Designing a minibinder against a MerR family regulatory protein

The site on this target, a MerR HTH family regulatory protein from Flavobacteriaceae, poses a mixed chemical problem. Its helices expose greasy side chains bordered by charged ones, while a short loop presents amides and backbone groups that can hydrogen-bond to water. A binder has to cover the nonpolar surface and also compensate any polar group that it takes out of solvent.

The target sequence: MATPTFISITDLCEGYKIEREYVLSLKEFGLINLMEQSQEPQLDSNELRKLEKILNFHQELNINFEGIEVILQLLEKVERLNSDVNILRRKLCLFEDSDIVE

The starting design, a 64-residue minibinder: SNEEERDKALQEGLEKIIKAVEMLIREEEEEGNEDMAEGLKEELIDLKEYLEAVIARRKARANQ

Co-folded model of the target and the binder:
Amino acid sequence: MATPTFISITDLCEGYKIEREYVLSLKEFGLINLMEQSQEPQLDSNELRKLEKILNFHQELNINFEGIEVILQLLEKVERLNSDVNILRRKLCLFEDSDIVE
Amino acid sequence: SNEEERDKALQEGLEKIIKAVEMLIREEEEEGNEDMAEGLKEELIDLKEYLEAVIARRKARANQ
Repeated sequence: MATPTFISITDLCEGYKIEREYVLSLKEFGLINLMEQSQEPQLDSNELRKLEKILNFHQELNINFEGIEVILQLLEKVERLNSDVNILRRKLCLFEDSDIVE
Repeated sequence: SNEEERDKALQEGLEKIIKAVEMLIREEEEEGNEDMAEGLKEELIDLKEYLEAVIARRKARANQ
């Protein structure tokens, strides 16, 4: 398993042209996870796409943090439902393979 | 009233959320993620029904 890469809050602020306090407010609300493993807070690089969505929703679409949370929960719901459907499809395939088709 | 202020904020938020979900659907389609796009479209239907219910509730309140 590849070791996750972390990006410091300083680098996030420089790269996305956002304030440190703003990033901390995202963390405090619970929209992102910042790790305290080093001298400053860091974001798992696997969460960069999620951060970019949050920024677009908040800055471009003017959606507040509560609305963004709803959207993120909706995405997770769809991912879970798709996973459940794929599990059921796989079980159907095994059932058909194990029975005489009549 | 407190109910009307809440409903106004809810309607405004739902309208923005619907726009965001529509954008996400387009992104999933462009990336070839058809299962995600279809799942989001199903959720979009529910969101639009909820929005219409909020609008109807506000209209009914205003007519009293």

Every structure and outcome described here was computed, and none was measured. At each step, mutations were made in the parent, meaning the best design up to that point, and the variant was compared with it.

In the starting model, the binder's first helix laid Ile17, Ala20, Met23 and Leu24 across a nonpolar patch that included target Phe57, Ile71 and Leu75, while binder Lys16 reached the loop at target Asn62 and Ile63. From the second helix, binder Met36, Leu40 and Glu43 met the target helix that bears Leu74 and Val78.

Step 1. D35T/E43F was strongly disfavored by the calculation. In the parent's second helix, Asp35 made a salt bridge to target Arg89 and a backbone hydrogen bond to Asn82, while Glu43 lay against target Leu74 and paired with Lys77. The variant could not be placed on the target with confidence, so its contacts are unknown. Neither threonine nor phenylalanine can form a salt bridge, which may explain the loss, but the two effects could not be separated.

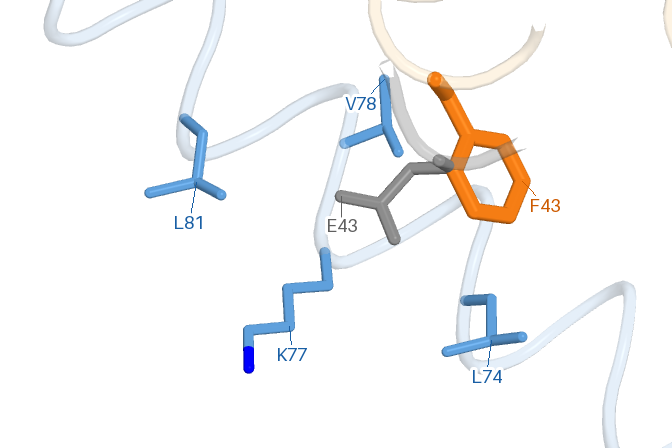
E43F beside target Leu74, Lys77, Val78 and Leu81, with the old side chain in gray, the new one in orange and the target's residues in blue. Each close-up shows one of several predicted models, with close polar atoms joined by dashes; the text follows the consensus of the predictions, so the two can differ.

Step 2. With E31P, the binder was predicted to bind more weakly. Glu31, late in the first helix, had formed a salt bridge with target Arg49, and the variant gave no reliable bound structure. Proline removes both the charge and the backbone NH that a helix uses for hydrogen bonding, and either could have been responsible.

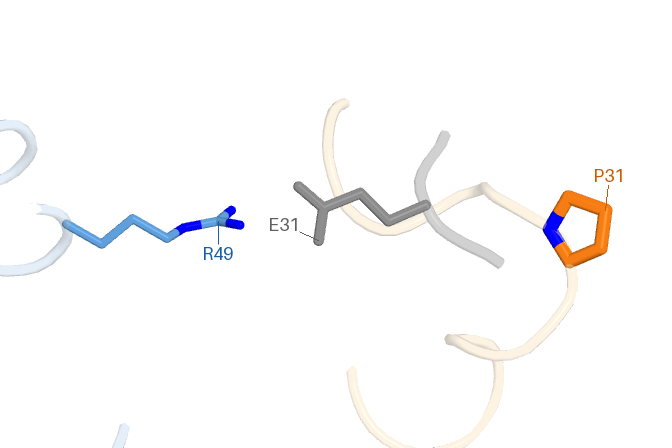
E31P near target Arg49, with the variant overlaid on the parent's pose.

Step 3. A20L/L40D was computed to be highly unfavorable. Binder Ala20 had rested against target Phe57, and Leu40 on the second helix had covered target Leu75 and Val78. No trustworthy model of the complex emerged. Leucine may have been too bulky for the space at position 20, and aspartate would have brought a charge, costly to strip of water, up to a hydrocarbon surface.

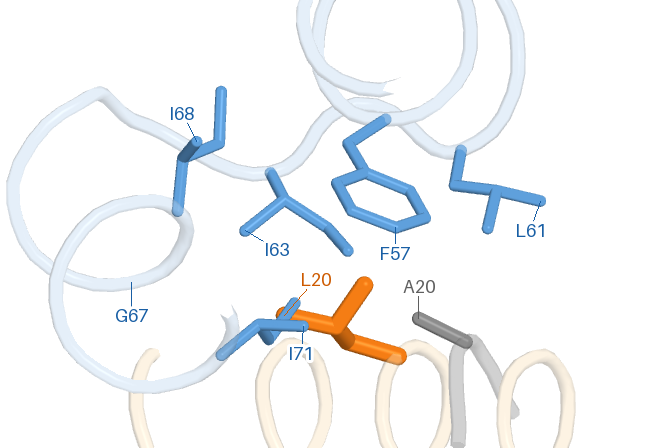
A20L among target Phe57, Leu61, Ile63, Gly67 and Ile71, with the variant overlaid on the parent's pose.

Step 4. The calculation weighed heavily against I17V/V21K. On the first helix, Ile17 had fitted against target Gly67, Val70 and Ile71, and Val21, one turn along, had only grazed target Leu74. The variant's position on the target was uncertain. Plausibly the smaller valine left a gap, or the lysine put a charge too near the nonpolar patch, or both.

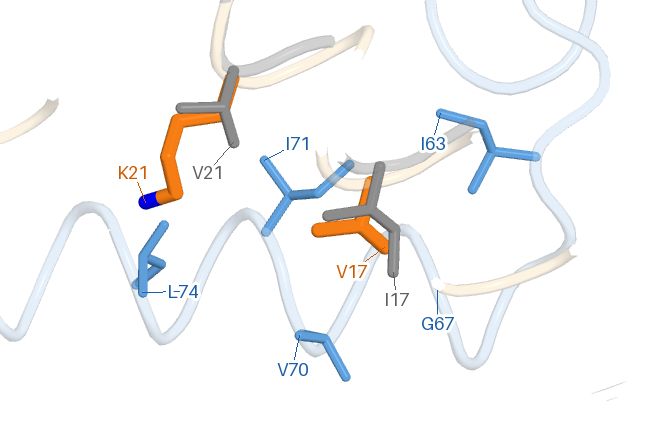
I17V/V21K overlaid on the parent's pose, near target Gly67, Val70, Ile71 and Leu74.

Step 5. K16Q was predicted to bind more weakly. Binder Lys16 had lain along target Asn62 and Ile63 and donated a hydrogen bond to the Asn62 backbone. With glutamine, the binding mode was no longer well defined. Glutamine can also donate hydrogen bonds, so the result suggested that lysine's longer reach or positive charge mattered at this loop.

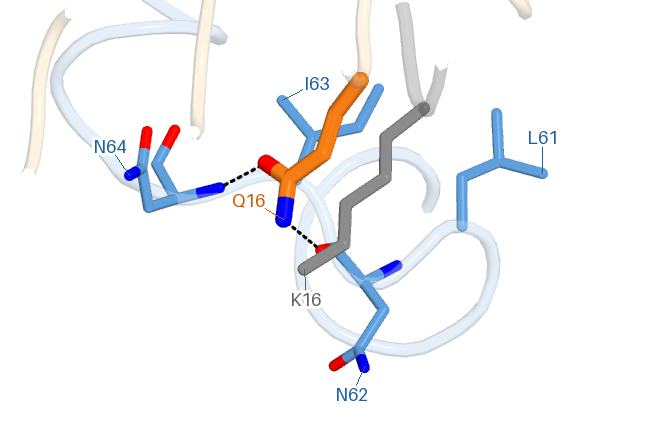
K16Q next to target Leu61, Asn62, Ile63 and Asn64.

Step 6. E43Q/L47F was disfavored by the calculation. Glutamine kept roughly the shape of binder Glu43 but lacked the charge that had paired with target Lys77. A turn further along the second helix, phenylalanine replaced a leucine that had just brushed target Leu74. The complex was too uncertain to read, leaving the missing salt bridge and the added bulk as possible causes.

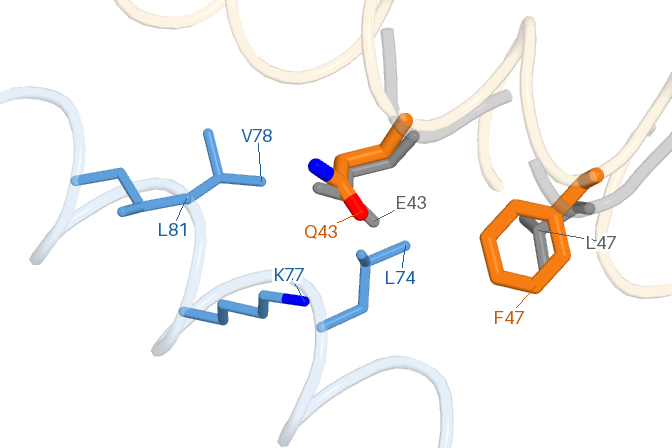
E43Q/L47F facing target Leu74, Lys77, Val78 and Leu81.

Step 7. G13Q was predicted to bind much more tightly. Gly13, in the first helix, had made no lasting contact with the target. The glutamine reached the target loop, hydrogen-bonded to the backbone of Asn62 and Asn64, and lay against Asn64. Elsewhere, binder Met36 gained contact with target Leu75. An amide on a flexible stem can both donate and accept hydrogen bonds, which probably suited the loop's exposed backbone, and replacing glycine may also have steadied the helix. This variant became the parent.

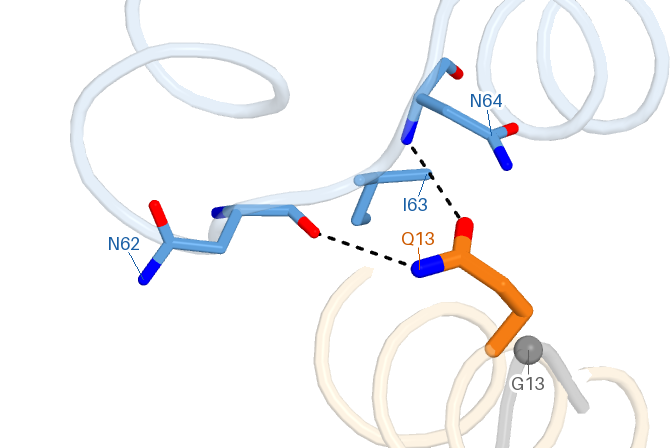
G13Q at the target loop of Asn62, Ile63 and Asn64.

Step 8. Q13N/K16N was computed to be very unfavorable. Binder Asn13 made a hydrogen bond to target Asn64 but lost the glutamine's bonds to the loop backbone. Binder Asn16 still touched target Ile63 but no longer engaged Asn62. Further along the helix, Ile17 picked up target Val70 and Leu24 lost target Lys53. Both new side chains were shorter, and together they apparently could not hold the loop as the parent had.

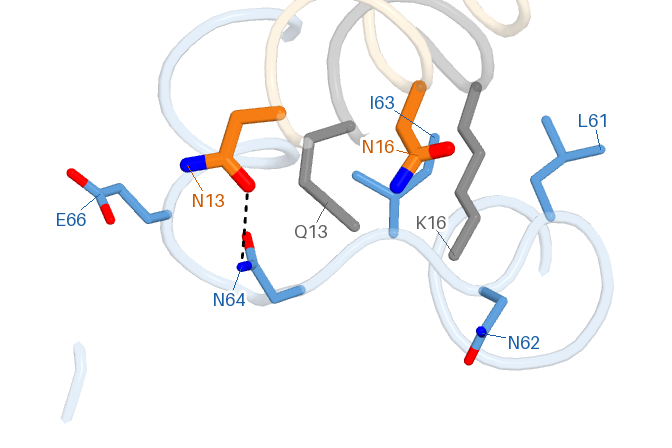
Q13N/K16N alongside the target segment from Leu61 to Asn64, and Glu66.

Step 9. For Q13Y, the calculation predicted far weaker binding. The tyrosine settled against target Gly67 and made none of the glutamine's hydrogen bonds to the loop, while binder Ile17 lost its own contact with Gly67. The ring seems to have competed with its neighbor for the same surface while leaving the loop backbone unserved.

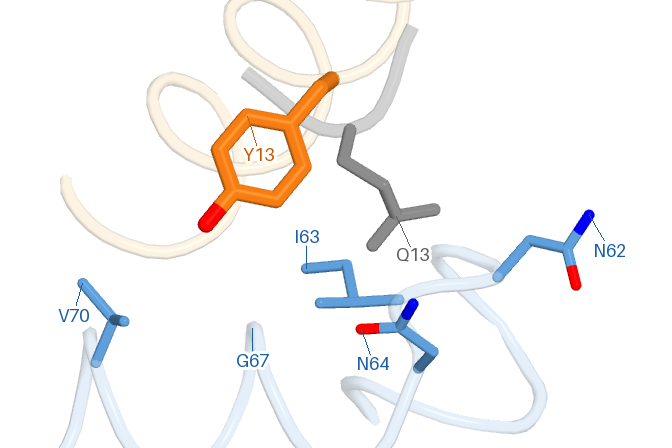
Q13Y with target Asn62, Ile63, Asn64, Gly67 and Val70.

Step 10. D35Y/E43F was strongly disfavored. In this parent, binder Asp35 retained its backbone hydrogen bond to target Asn82, though it no longer paired with Arg89, and Glu43 still met target Leu74 and Lys77. The calculation found no dependable placement for the variant. Swapping acids for aromatic rings probably suited this partly basic stretch poorly. As in step 1, however, E43F came with a mutation at position 35, so neither could be blamed alone.

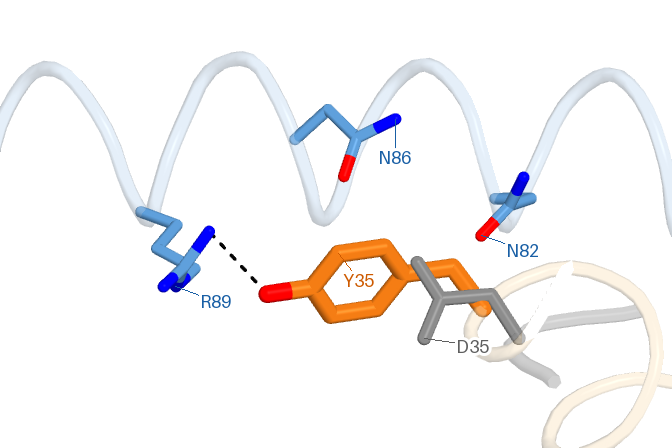
D35Y near target Asn82, Asn86 and Arg89.

Step 11. K16I/L24I was predicted to bind much more weakly. In the parent, Lys16 held the target loop and Leu24 nestled among target Lys53, Phe57 and Leu75. The variant's contacts could not be established. An isoleucine side chain cannot hydrogen-bond to the Asn62 backbone, and at position 24 its branch close to the main chain may have fitted less well than leucine.

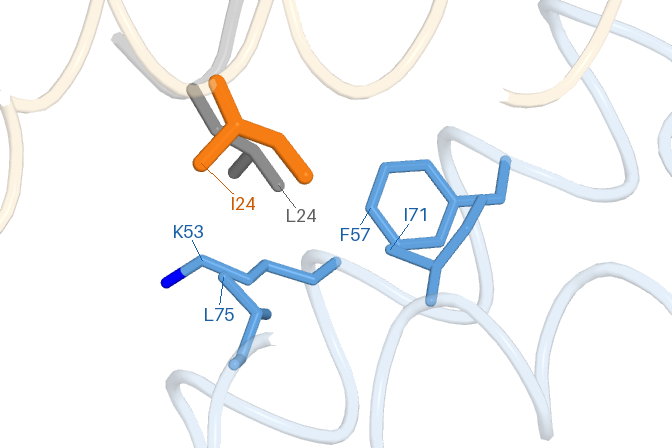
L24I among target Lys53, Phe57, Ile71 and Leu75.

Step 12. Q13H/A20G was computed to be unfavorable. The histidine lay against target Glu66 and gave up the hydrogen bonds to the loop backbone. Glycine at binder position 20 only skimmed target Phe57, Leu61, Ile63 and Ile71, where alanine had sat firmly on Phe57. Binder Ile17, Met23 and Leu24 gained contacts with target Val70, Asn56 and Ile71, respectively, but Lys16 no longer lay against target Asn62 and Met36 lost target Leu75. The new contacts apparently did not make up for a looser hold on the loop, the missing methyl group, or both.

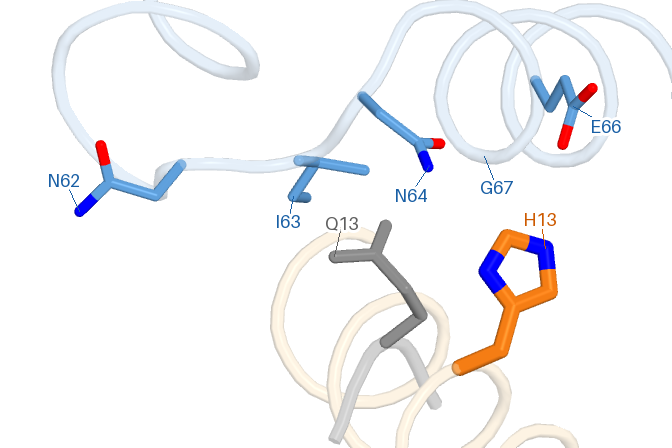
Q13H near target Asn62, Ile63, Asn64, Glu66 and Gly67.

Step 13. E22K left predicted binding essentially unchanged. Neither glutamate nor lysine at this first-helix position made a persistent contact with the target, which probably explains why reversing the charge mattered so little. The parent was kept.

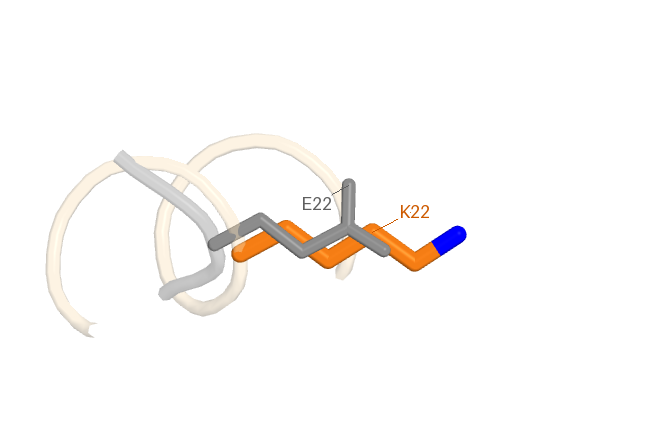
E22K, with no target residue close enough to be drawn.

Step 14. E15P/E49A was favored by the calculation. Position 15 in the binder's first helix and position 49 in its second had no stable contact with the target, before or after, so contacts did not explain the gain. The pair removed negative charge and may have altered the helices, but proline usually strains a helix, and neither mutation was tried alone. Both were carried into the new parent.

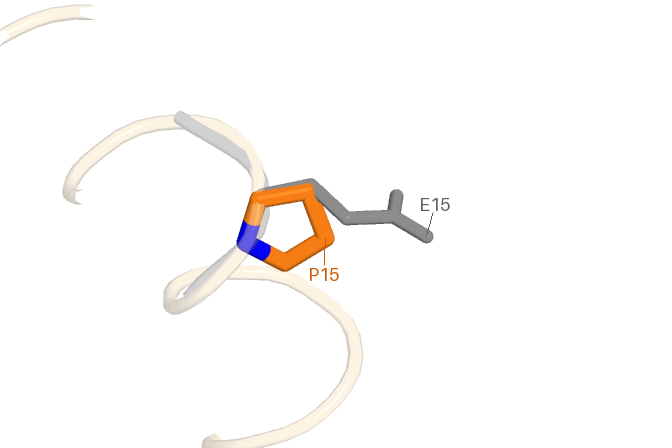
E15P, with no target residue near enough to appear.

Step 15. K16N was predicted to bind more weakly. The asparagine stayed against target Ile63 and made a hydrogen bond to the backbone of Leu61, but it lost the lysine's hydrogen bond and close contact with Asn62. Together with step 5, this suggested that a neutral amide could not stand in for the long, charged side chain, even when it found another backbone partner.

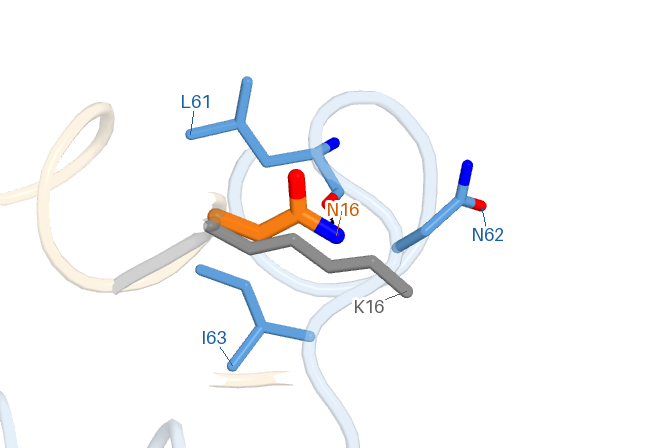
K16N beside target Leu61, Asn62 and Ile63.

Step 16. D46G/Y50W was computed to be favorable. Neither Asp46 nor Tyr50, both in the binder's second helix, had engaged the target consistently. Gly46 did not either, while Trp50 made glancing contact with target Val70. The larger ring may have extended the nonpolar cover a little, and losing the aspartate may have given it room, but so light a contact is a thin explanation and the mutations were not separated. Both were kept.

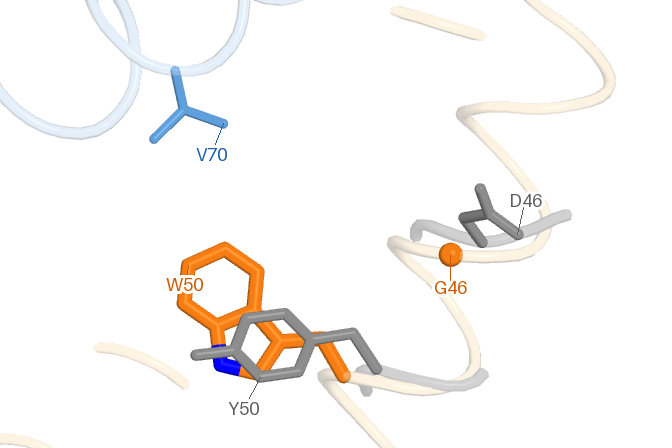
D46G/Y50W near target Val70.

The best design overall was the one from step 16, carrying G13Q/E15P/D46G/E49A/Y50W. It was predicted to bind much more tightly than the starting design, and its interface was modelled with confidence.

Its sequence: SNEEERDKALQEQLPKIIKAVEMLIREEEEEGNEDMAEGLKEELIGLKAWLEAVIARRKARANQ

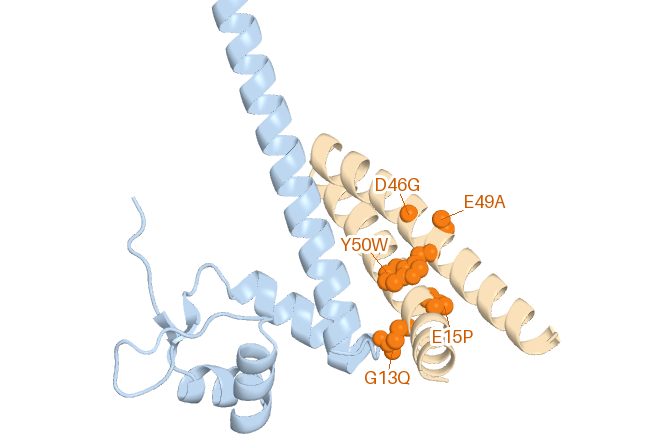
The whole final complex, with the target in pale blue, the binder in pale orange and the side chains that differ from the start as orange spheres.

For this target, the predictions favored a binder that holds the loop backbone from Asn62 to Asn64 with long polar side chains. Single mutations gave the clearest evidence here: glutamine was preferred at binder position 13 over glycine and tyrosine, and lysine at position 16 over glutamine and asparagine. Asparagine or histidine at 13 and isoleucine at 16 also fared worse, each as part of a pair.

Next to the loop, the favored designs kept a close nonpolar fit. In the final model, binder Ile17 met target Gly67 and Ile71, the small Ala20 sat on Phe57, Met23 touched Leu61, and Leu24 lay among Lys53, Phe57 and Leu75. From the second helix, Met36, Leu40 and Leu47 together covered target Leu74, Leu75 and Val78. At the polar edge, binder Glu43 paired with target Lys77, and Asp35 kept its backbone hydrogen bond to Asn82.

The predictions argued against shortening the side chains that reach the loop and against proline at binder position 31. Less firmly, because those mutations came in pairs, they argued against resizing or reshaping the nonpolar residues, putting charge among them, or replacing the acids at 35 and 43. Away from the interface, position 22 tolerated a charge reversal, and the gains involving positions 15, 46, 49 and 50 remained too poorly explained to serve as rules.